# Designing a minibinder against an RNA polymerase sigma factor

The surface our binder covers is almost entirely helical, with small hydrophobic side chains lying among arginines and glutamates. It belongs to an RNA polymerase sigma factor from Pseudomonadota, and the binder is a 63-residue protein with two helices joined by a loop. All structures here are models, and computation, not experiment, decides whether a mutation helps, harms or leaves binding alone.

Target sequence: MEVRDPDVELLRQVAQGDERAARRLVAARLPRVLAFATRVLGERSDAEDVAQEVFLRVWRHAGRWRAGTARFDTWLHTVTLNLCRDRIRRRRETLIAEPPDLPDPTPDAQARMEAAAGARSVATAIASLPERQKLAIILVHYQEMSNIEAATIMSVSVEALESLLSRGRRTLRHSLTGEERRHD

Starting binder: MSEEELKREYEESRRRREEEIRRLAEEFERAAGDDSDEGLRVKLRYLRIIDEYLIEEEIERLL

Computed backbone of the complex, before any changes:
């Protein structure tokens, strides 16, 4: 049996009702799905709603997965992106102004805050990208997907994706260099 | 049975991710001012690993 997607056996077990397999799939994918949706949406509460719906769709489709279909990660990111875009559209129709919950500090909070501060400057730079450049950067460099997979997820040609990446990388370099407070 | 195995898997995964964060933080520091594609790749990977780590930590608090 040739296995082209390493997730096929796990998905088969989930379709058979194996609860341990389901927990392993969630553990393996929830952090990545939620992180992806958070960077696309810019807001954690909406991303949690998207992640919940993503996994409901995974459960509905687990029994239909077969070897030789599209890669699971490609499908997963496509579903996640579509749900994010639906959420963005709904936001524009309904303005909701709620402050996000702040995480509680832990005893080692300063080290975590310093690491988060370094990551925050990168996150801010990504958030300021034009939407298509941002999506391309997130899929290829943040999620480490291939150019072909990212182009499929975004419904663009590979050439268009490569152009978006080139422009997105240039903008990020400028933003990150300026944020490091170089002389004017 | 499986509960203890699940906790052990979570702890081991967290430990591996903490080690990866430390390694990537050093690479991130060295990538400061590096505007090549490699420097950018290091910074974005660091961001993803931090994001995922914080999410995993939150999930553990709920368990």
């Amino acid at each position: 049996m040739e296995v082209r997607d390493p997730d096929v056996e796990l998905l088969r077990q989930v379709a058979q009702g194996d609860e341990r397999a389901a927990r392993r799939l969630v553990a393996a994918r929830l952090p990545r799905v939620l992180a992806f949706a958070t960077r696309v949406l810019g807001e954690r509460s909406d991303a949690e709603d998207v992640a919940q719906e993503v996994f409901l769709r995974v459960w509905r489709h687990a029994g239909r997965w077969r070897a030789g279909t599209a890669r699971f990660d490609t499908w997963l990111h496509t579903v996640t992106l579509n749900l994010c875009r639906d959420r963005i559209r709904r936001r524009r129709e309904t303005l909701i102004a709620e402050p996000p919950d702040l995480p509680d500090p832990t005893p080692d909070a300063q080290a975590r805050m310093e690491a988060a501060a370094g990551a925050r400057s990168v996150a801010t730079a990504i958030a300021s990208l034009p939407e298509r450049q941002k999506l391309a950067i997130i899929l290829v460099h943040y999620q480490e997907m291939s150019n072909i997979e990212a182009a499929t997820i975004m419904s663009v040609s590979v050439e268009a994706l490569e152009s978006l990446l080139s422009r997105g990388r240039r903008t990020l370099r400028h933003s990150l260099t300026g944020e490091e407070r170089r002389h004017d | 049975m499986s509960e203890e195995e699940l906790k052990r898997e979570y702890e081991e995964s967290r430990r591996r991710r903490e080690e990866e964060i430390r390694r990537l933080a050093e690479e991130f520091e060295r990538a400061a001012g590096d505007d090549s594609d490699e420097g950018l790749r290091v910074k974005l990977r660091y961001l993803r690993i931090i994001d995922e780590y914080l999410i995993e930590e939150e999930i553990e608090r709920l368990l």

At the start, the binder's second helix makes most of the contacts, running from target Arg169 and Arg173, past Tyr142 and Ala119, to Pro31. Each mutant is built on and compared with the working design, the best sequence so far. Mutations always refer to the binder.

## 1. Leu6Phe/Asp37Tyr/Arg45Glu

In the Leu6Phe/Asp37Tyr/Arg45Glu mutant, the predicted interaction with the target is greatly weakened, and the model cannot place the binder reliably. Leu6, in the first helix, has no stable contact to lose. In the second helix, Asp37 normally pairs with target Arg169 and Arg173, and Arg45 with target Glu144. Removing one charge and reversing the other could spoil these attractions, but we cannot separate the effects. We keep the starting design.

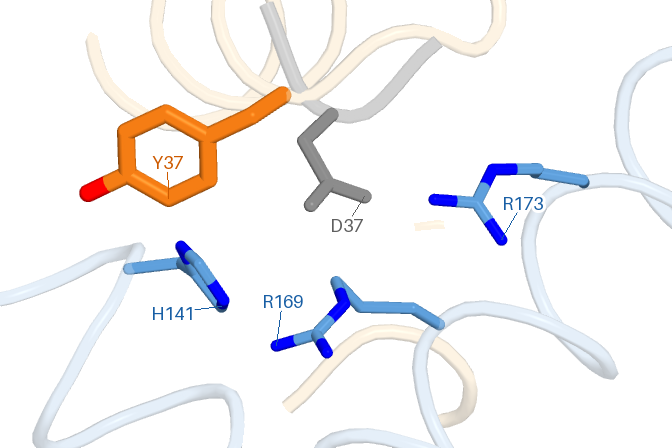
Asp37Tyr laid onto the earlier pose, with the old side chain gray, the new one orange and target His141, Arg169 and Arg173 blue. Each close-up shows one of several predicted models, with close polar atoms joined by dashes; the text counts only contacts that most of the models share.

## 2. Tyr10Phe

Checked in silico, Tyr10Phe looks like an upgrade. Tyr10, in the first helix, has no lasting contact, whereas Phe10 rests against target Val26, Ala27 and Pro31. Without its hydroxyl, the ring is probably easier to bury on this nonpolar patch. Binder Met1 and Leu6 also settle against target Arg23, although Leu44 leaves target Ile137. This mutant becomes the working design.

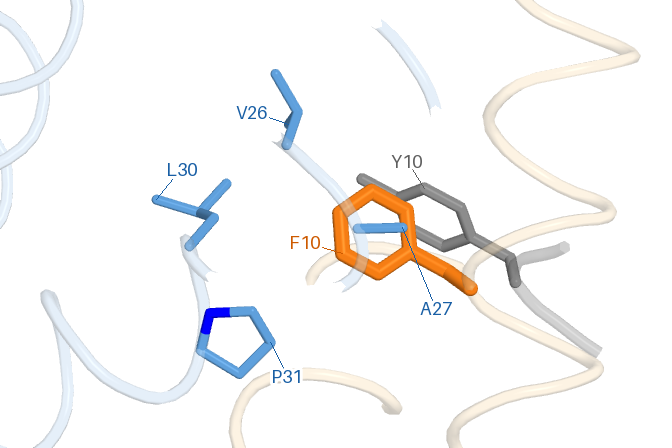
Tyr10Phe, with the old binder laid onto the new pose, beside target Val26, Ala27, Leu30 and Pro31.

## 3. Glu52Ala

For Glu52Ala, predicted affinity goes down. Glu52, in the second helix, lies against target Pro31 and Arg32, and alanine appears too short to reach them. Binder Leu44 regains target Ile137, but Met1 and Leu6 lose Arg23 and Phe10 loses Pro31. The longer side chain may therefore help seat the neighbouring helix too. We retain Glu52.

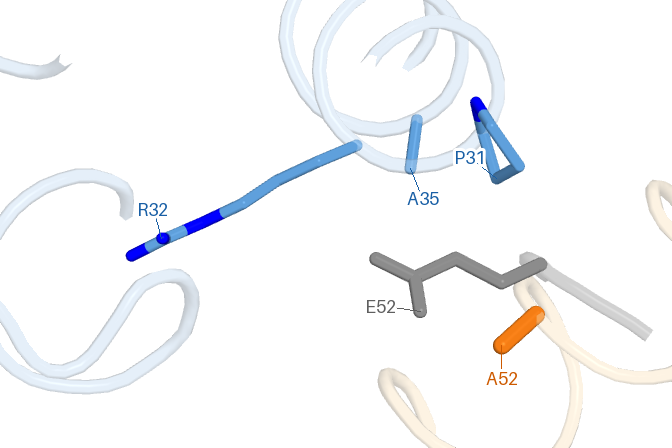
Glu52Ala beside target Pro31, Arg32 and Ala35.

## 4. Ala32Lys/Leu54Phe/Glu56Leu

Incorporating Ala32Lys/Leu54Phe/Glu56Leu is predicted to boost affinity. In the loop, Ala32 only grazes target Glu180, while the longer, positive Lys32 lies against it. In the second helix, Leu54 has no stable contact in the working design, but Phe54 meets target Arg112 and Ala116. Leu56 keeps its predecessor's contact with target Pro31, offering a nonpolar partner to that ring.

Elsewhere, binder Leu47 gains target Arg39 and Phe10 loses Pro31. Any of the mutations could contribute to the gain, and all three are carried forward.

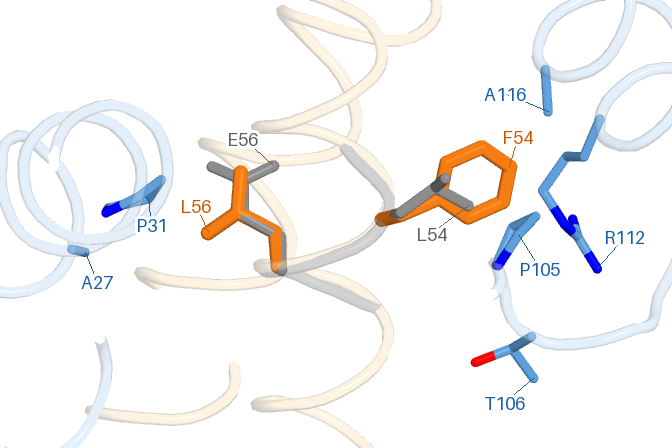
Leu54Phe and Glu56Leu among target Ala27, Pro31, Arg112 and Ala116.

## 5. Glu5Gly/Ile50Val/Ile59Glu

Against the working design, Glu5Gly/Ile50Val/Ile59Glu is predicted to bind more strongly. Val50, in the second helix, fits against target Ala115 and Ala119, which the larger isoleucine only brushes. The other changes look unfavourable: Gly5 gives up the first helix's salt bridge to target Arg23, and Glu59, while still touching target Leu30, brings a negative charge near target Glu48.

Binder Met1 gains target Ala22 and Leu6 gains Val26. However, binder Glu9 and Glu58 lose their salt bridges to Arg24 and Arg44, and Leu47 leaves Arg39. Better nonpolar packing may outweigh these losses, though no single mutation can take the credit. All three join the working design.

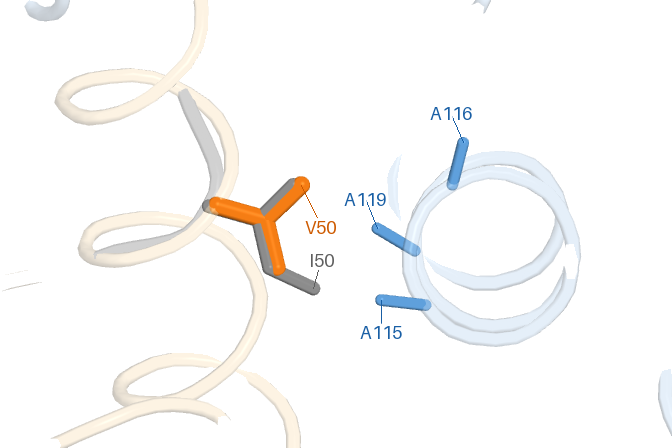
Ile50Val beside target Ala115, Ala116 and Ala119.

## 6. Arg45Lys

With Arg45Lys in place, predicted binding is about the same as for the working design. Lysine preserves the salt bridge from the second helix to target Glu144, so one long, positive side chain seems able to replace another. Binder Leu40 loses target Leu172 without evident cost. Arg45 stays.

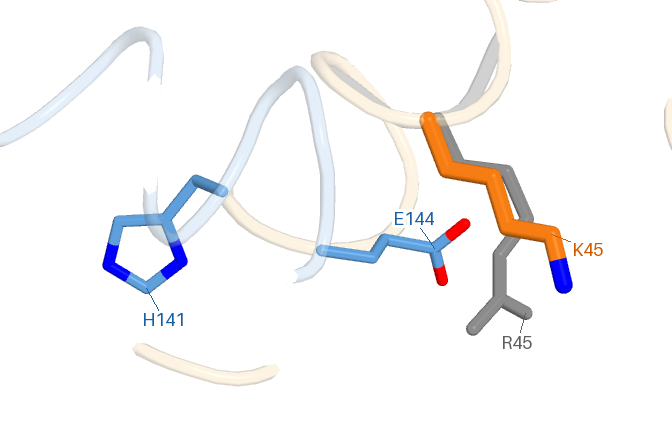
Arg45Lys beside target Glu144.

## 7. Phe10Leu/Tyr53Phe/Phe54Thr

In the Phe10Leu/Tyr53Phe/Phe54Thr mutant, the modelled interaction is weakened. Phe10 now covers target Val26, Ala27 and Leu30, Tyr53 leans on Arg112, and Phe54 on Arg112 and Ala116. None of their replacements holds a stable contact. Binder Met1 and Leu6 also lose contacts around target Arg23, while Glu58 recovers its bridge to Arg44. Smaller side chains plausibly leave gaps along both helices, but their separate costs are unknown. The working design stands.

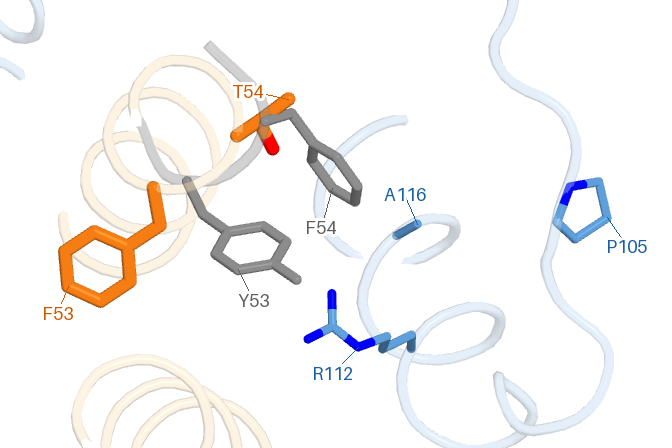
Phe54Thr and Tyr53Phe near target Pro105, Arg112 and Ala116.

## 8. Asp51Pro

Evaluated computationally, Asp51Pro looks like a severe downgrade, with no trustworthy bound arrangement. Asp51 forms a salt bridge with target Arg39 and a hydrogen bond with Tyr142. Proline can make neither, and its missing amide hydrogen tends to disrupt a helix. The loss could reflect the missing interactions, a distorted second helix or both. We keep Asp51.

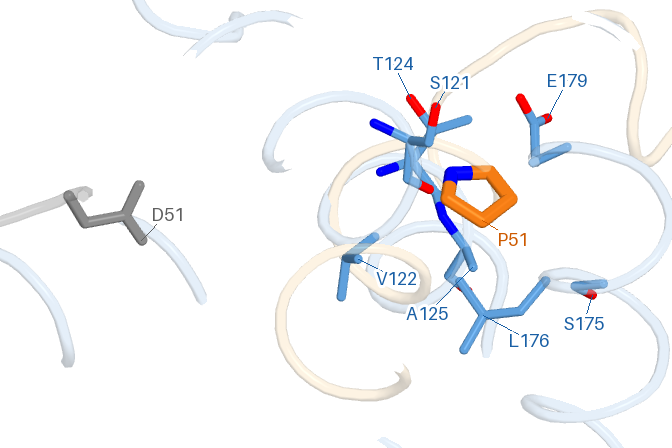
Asp51Pro laid onto the earlier pose, with target Ser121, Val122, Ala125 and Leu176 among the residues drawn.

## 9. Glu57Ser

For Glu57Ser, predicted affinity is flat. Late in the second helix, Glu57 pairs with target Arg112, which serine hardly reaches. Binder Glu58 regains its bridge to target Arg44, although Arg61 brings a like charge to that same residue. Binder Leu47 leaves Ala119, and Glu59 moves away from Leu30 and Glu48. Either the Glu57 bridge contributes little or these shifts compensate. The mutation is not adopted.

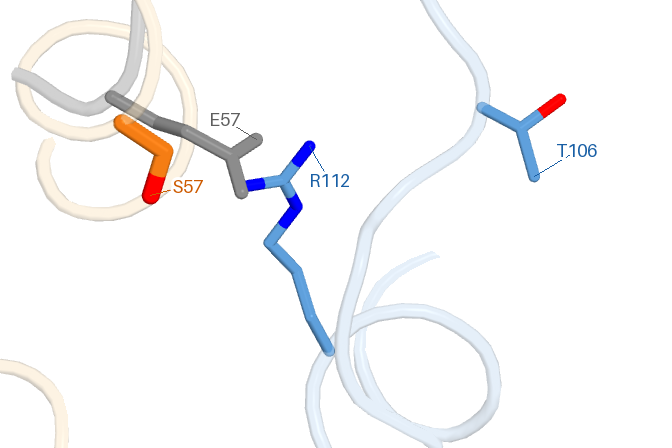
Glu57Ser beside target Thr106 and Arg112.

## 10. Arg45His

Incorporating Arg45His is not expected to alter affinity appreciably. Histidine touches target Glu144 and replaces the arginine's salt bridge with a hydrogen bond. Together with the lysine mutant, this suggests that a polar partner for Glu144 can suffice without a full positive charge. Arg45 remains.

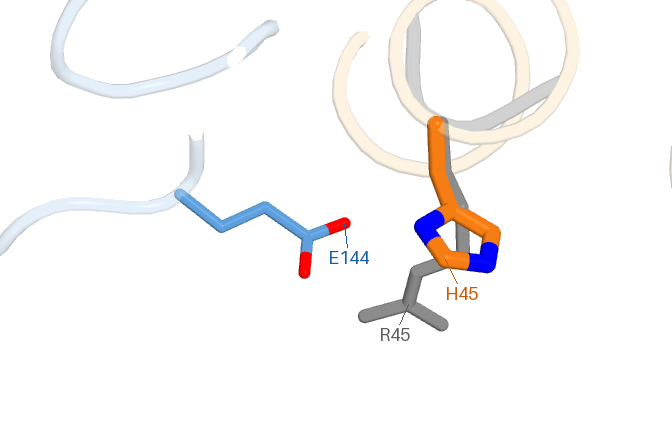
Arg45His beside target Glu144.

## 11. Phe54Met

Compared with the working design, Phe54Met is predicted to bind far more weakly. The flexible methionine touches target Pro103 instead of Arg112 and Ala116. Binder Met1 and Leu6 again lose contacts around target Arg23, and the returning bridge from Glu58 to Arg44 does not make up for it. This mutant isolates position 54, where leucine and threonine also lacked stable contacts in the designs we compared. A broad, flat ring seems to suit this site better than hydrophobicity alone, so Phe54 stays.

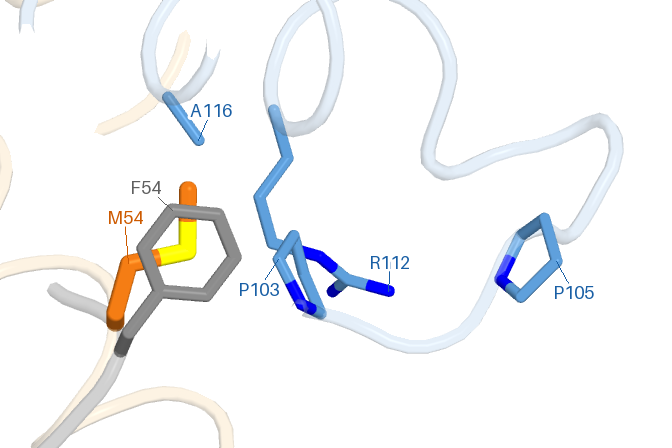
Phe54Met among target Pro103, Pro105, Arg112 and Ala116.

## 12. Leu44Pro/Arg45Asn/Ile55Val

With Leu44Pro/Arg45Asn/Ile55Val in place, predicted binding is much weaker, and no dependable complex emerges. In the working design, Leu44 sits against target Ile126 and His141, Arg45 pairs with Glu144, and Ile55 covers Pro31, Leu34 and Ala35. All three replacements in the second helix are smaller. Proline is the natural suspect because it also disturbs the backbone, but it is not tested alone. We discard the mutant.

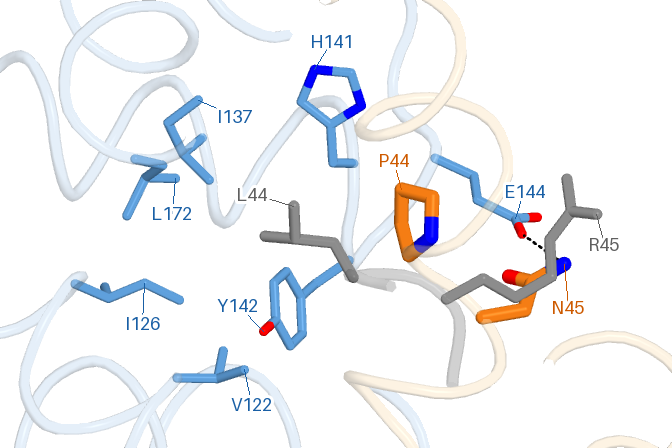
Leu44Pro and Arg45Asn near target Ile126, His141 and Glu144.

## 13. Phe28His/Tyr46Phe/Tyr53Trp

In the Phe28His/Tyr46Phe/Tyr53Trp mutant, the computed interaction is sharply weakened. Phe28, in the first helix, covers target Gly118 and Val122, whereas histidine loses Val122 and hydrogen bonds to the Gly118 backbone. Tyr46 only skims target Ala115 and Ala119, while Phe46 rests on Gly118 and Ala119. Trp53 keeps Arg112 and adds Ala115.

These local changes do not explain so large a drop. The loss of binder Met1 and Leu6 contacts around target Arg23 may point to a wider shift in fit. None of the mutations is kept.

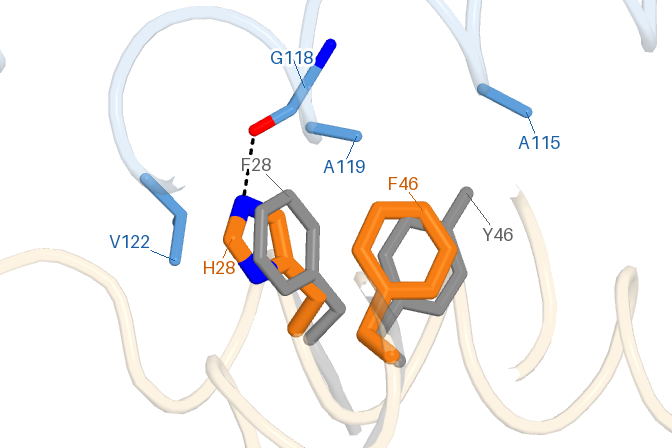
Phe28His and Tyr46Phe beside target Ala115, Gly118, Ala119 and Val122.

## 14. Arg45Lys/Val50Ile/Leu56Glu

In silico, Arg45Lys/Val50Ile/Leu56Glu looks like a major downgrade. This time Lys45 only grazes target His141 and Glu144. Ile50 still meets target Ala115 and Ala119, and Glu56 still meets Pro31. Binder Leu47 gains Arg39 and Glu58 pairs with Arg44, but Met1 and Leu6 lose contacts around Arg23.

Since Arg45Lys alone is tolerated, suspicion falls on the reversions at 50 and 56, or on the combination. Extra bulk against the alanines or a charge against the proline could be responsible, although the contacts do not settle it. The working design is unchanged.

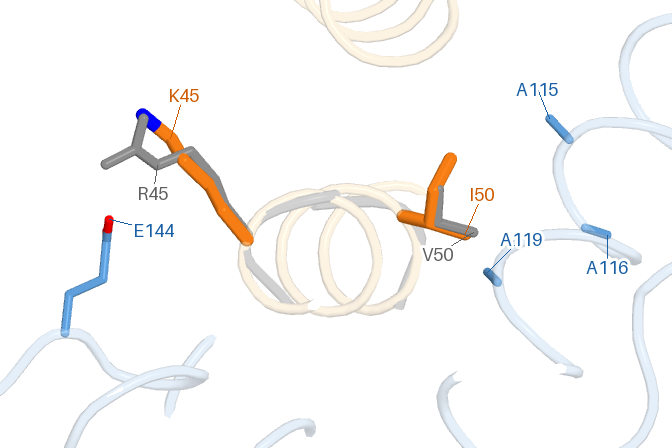
Val50Ile and Arg45Lys near target Ala115, Ala116, Ala119 and Glu144.

## 15. Asp37Gln

For Asp37Gln, predicted affinity holds level. At the start of the second helix, glutamine gives up the salt bridges to target Arg169 and Arg173 but still lies against Arg169. The negative charge therefore seems dispensable, and its removal alone is unlikely to explain the first mutant. We keep Asp37.

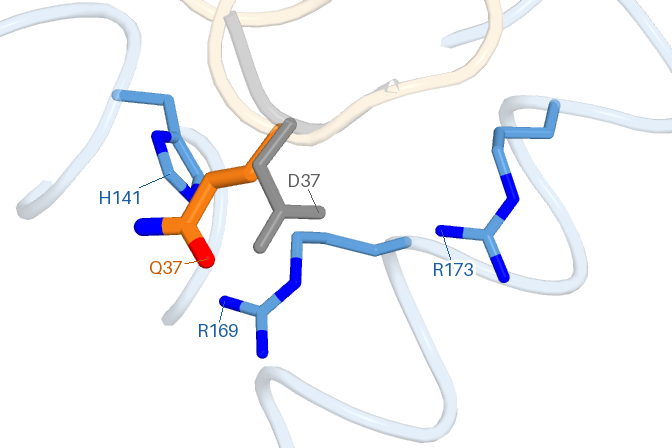
Asp37Gln beside target His141, Arg169 and Arg173.

## 16. Glu9Trp/Ser36Gln/Asp37Leu

Incorporating Glu9Trp/Ser36Gln/Asp37Leu is predicted to reduce affinity greatly, and the binder's placement becomes uncertain. Glu9, in the first helix, lightly touches target Arg23, Arg24 and Ala27, and loop residue Ser36 grazes Arg173. Tryptophan and glutamine might crowd these sites, while leucine puts a nonpolar group where Asp37 pairs with arginines. Tyrosine and leucine at 37 both occur in mutants without a reliable complex, but neither is isolated. Nothing is carried forward.

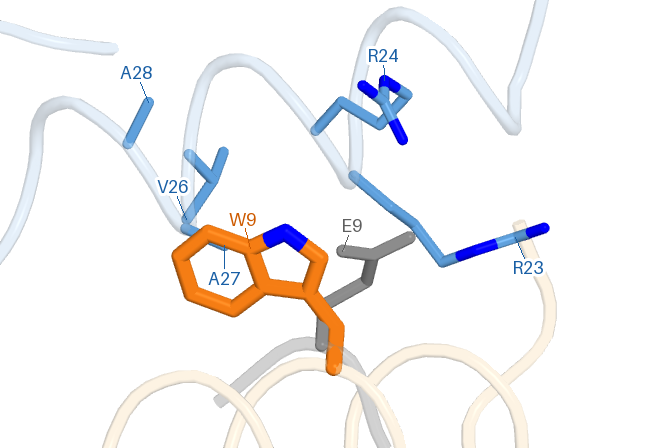
Glu9Trp laid onto the earlier pose, beside target Arg23, Arg24, Val26 and Ala27.

## 17. Ser36Val

Relative to the working design, Ser36Val is predicted to bind more weakly. Valine makes closer contact with target Arg173 than serine does. However, binder Asp35 loses its packing and backbone hydrogen bond to Arg173, and Asp37 loses its bridge to Arg169. The branched side chain probably reshapes the loop at its neighbours' expense. Ser36 stays.

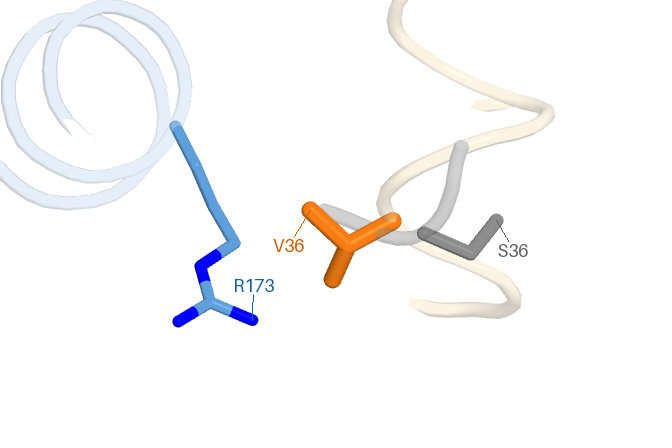
Ser36Val beside target Arg173.

## What the predictions favor

The best design is mutant 5, which carries Glu5Gly/Tyr10Phe/Ala32Lys/Ile50Val/Leu54Phe/Glu56Leu/Ile59Glu. It is predicted to bind far better than the starting design, with a confidently modelled interface.

Final binder: MSEEGLKREFEESRRRREEEIRRLAEEFERAKGDDSDEGLRVKLRYLRIVDEYFILEEEERLL

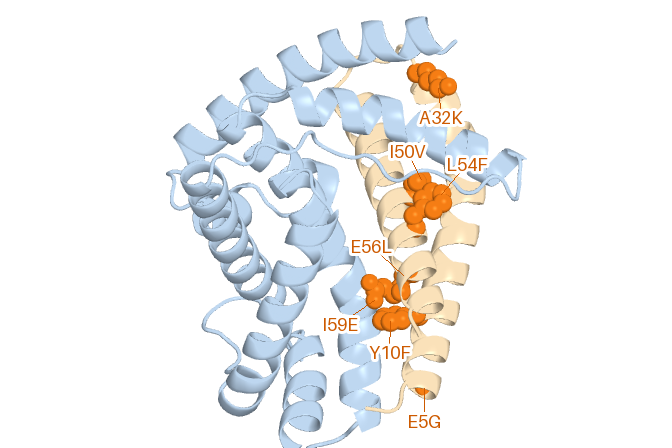
The final complex, with the target pale blue, the binder pale orange and side chains that differ from the start as orange spheres.

The clearest preferences are for phenylalanine at binder position 10, against target Val26, Ala27 and Leu30, and at 54, against Arg112 and Ala116. Binder Met1 and Leu6 extend the interface around target Arg23, and their contacts often vanish in mutants with weaker predicted binding. Nonpolar Phe28, Leu44, Leu47, Val50, Ile55 and Leu56 supply further packing, though none is tested alone. Target Pro31 also seems to favor a side chain at 52 with more reach than alanine.

Among the polar positions, the models support keeping Asp51 opposite target Arg39 and Tyr142, and Ser36 in the loop beside Arg173. Binder Arg48 engages target Tyr142 and Glu144 but is never varied. Position 45 accepts arginine, lysine or histidine, and positions 37 and 57 tolerate glutamine and serine respectively, so not every salt bridge needs preserving.

The predictions argue against proline within the second helix, against replacing the ring at 54 with a flexible chain, and against gaining a loop contact that displaces its neighbours. They favor close nonpolar packing along both helices, with polar side chains facing the target's charged residues.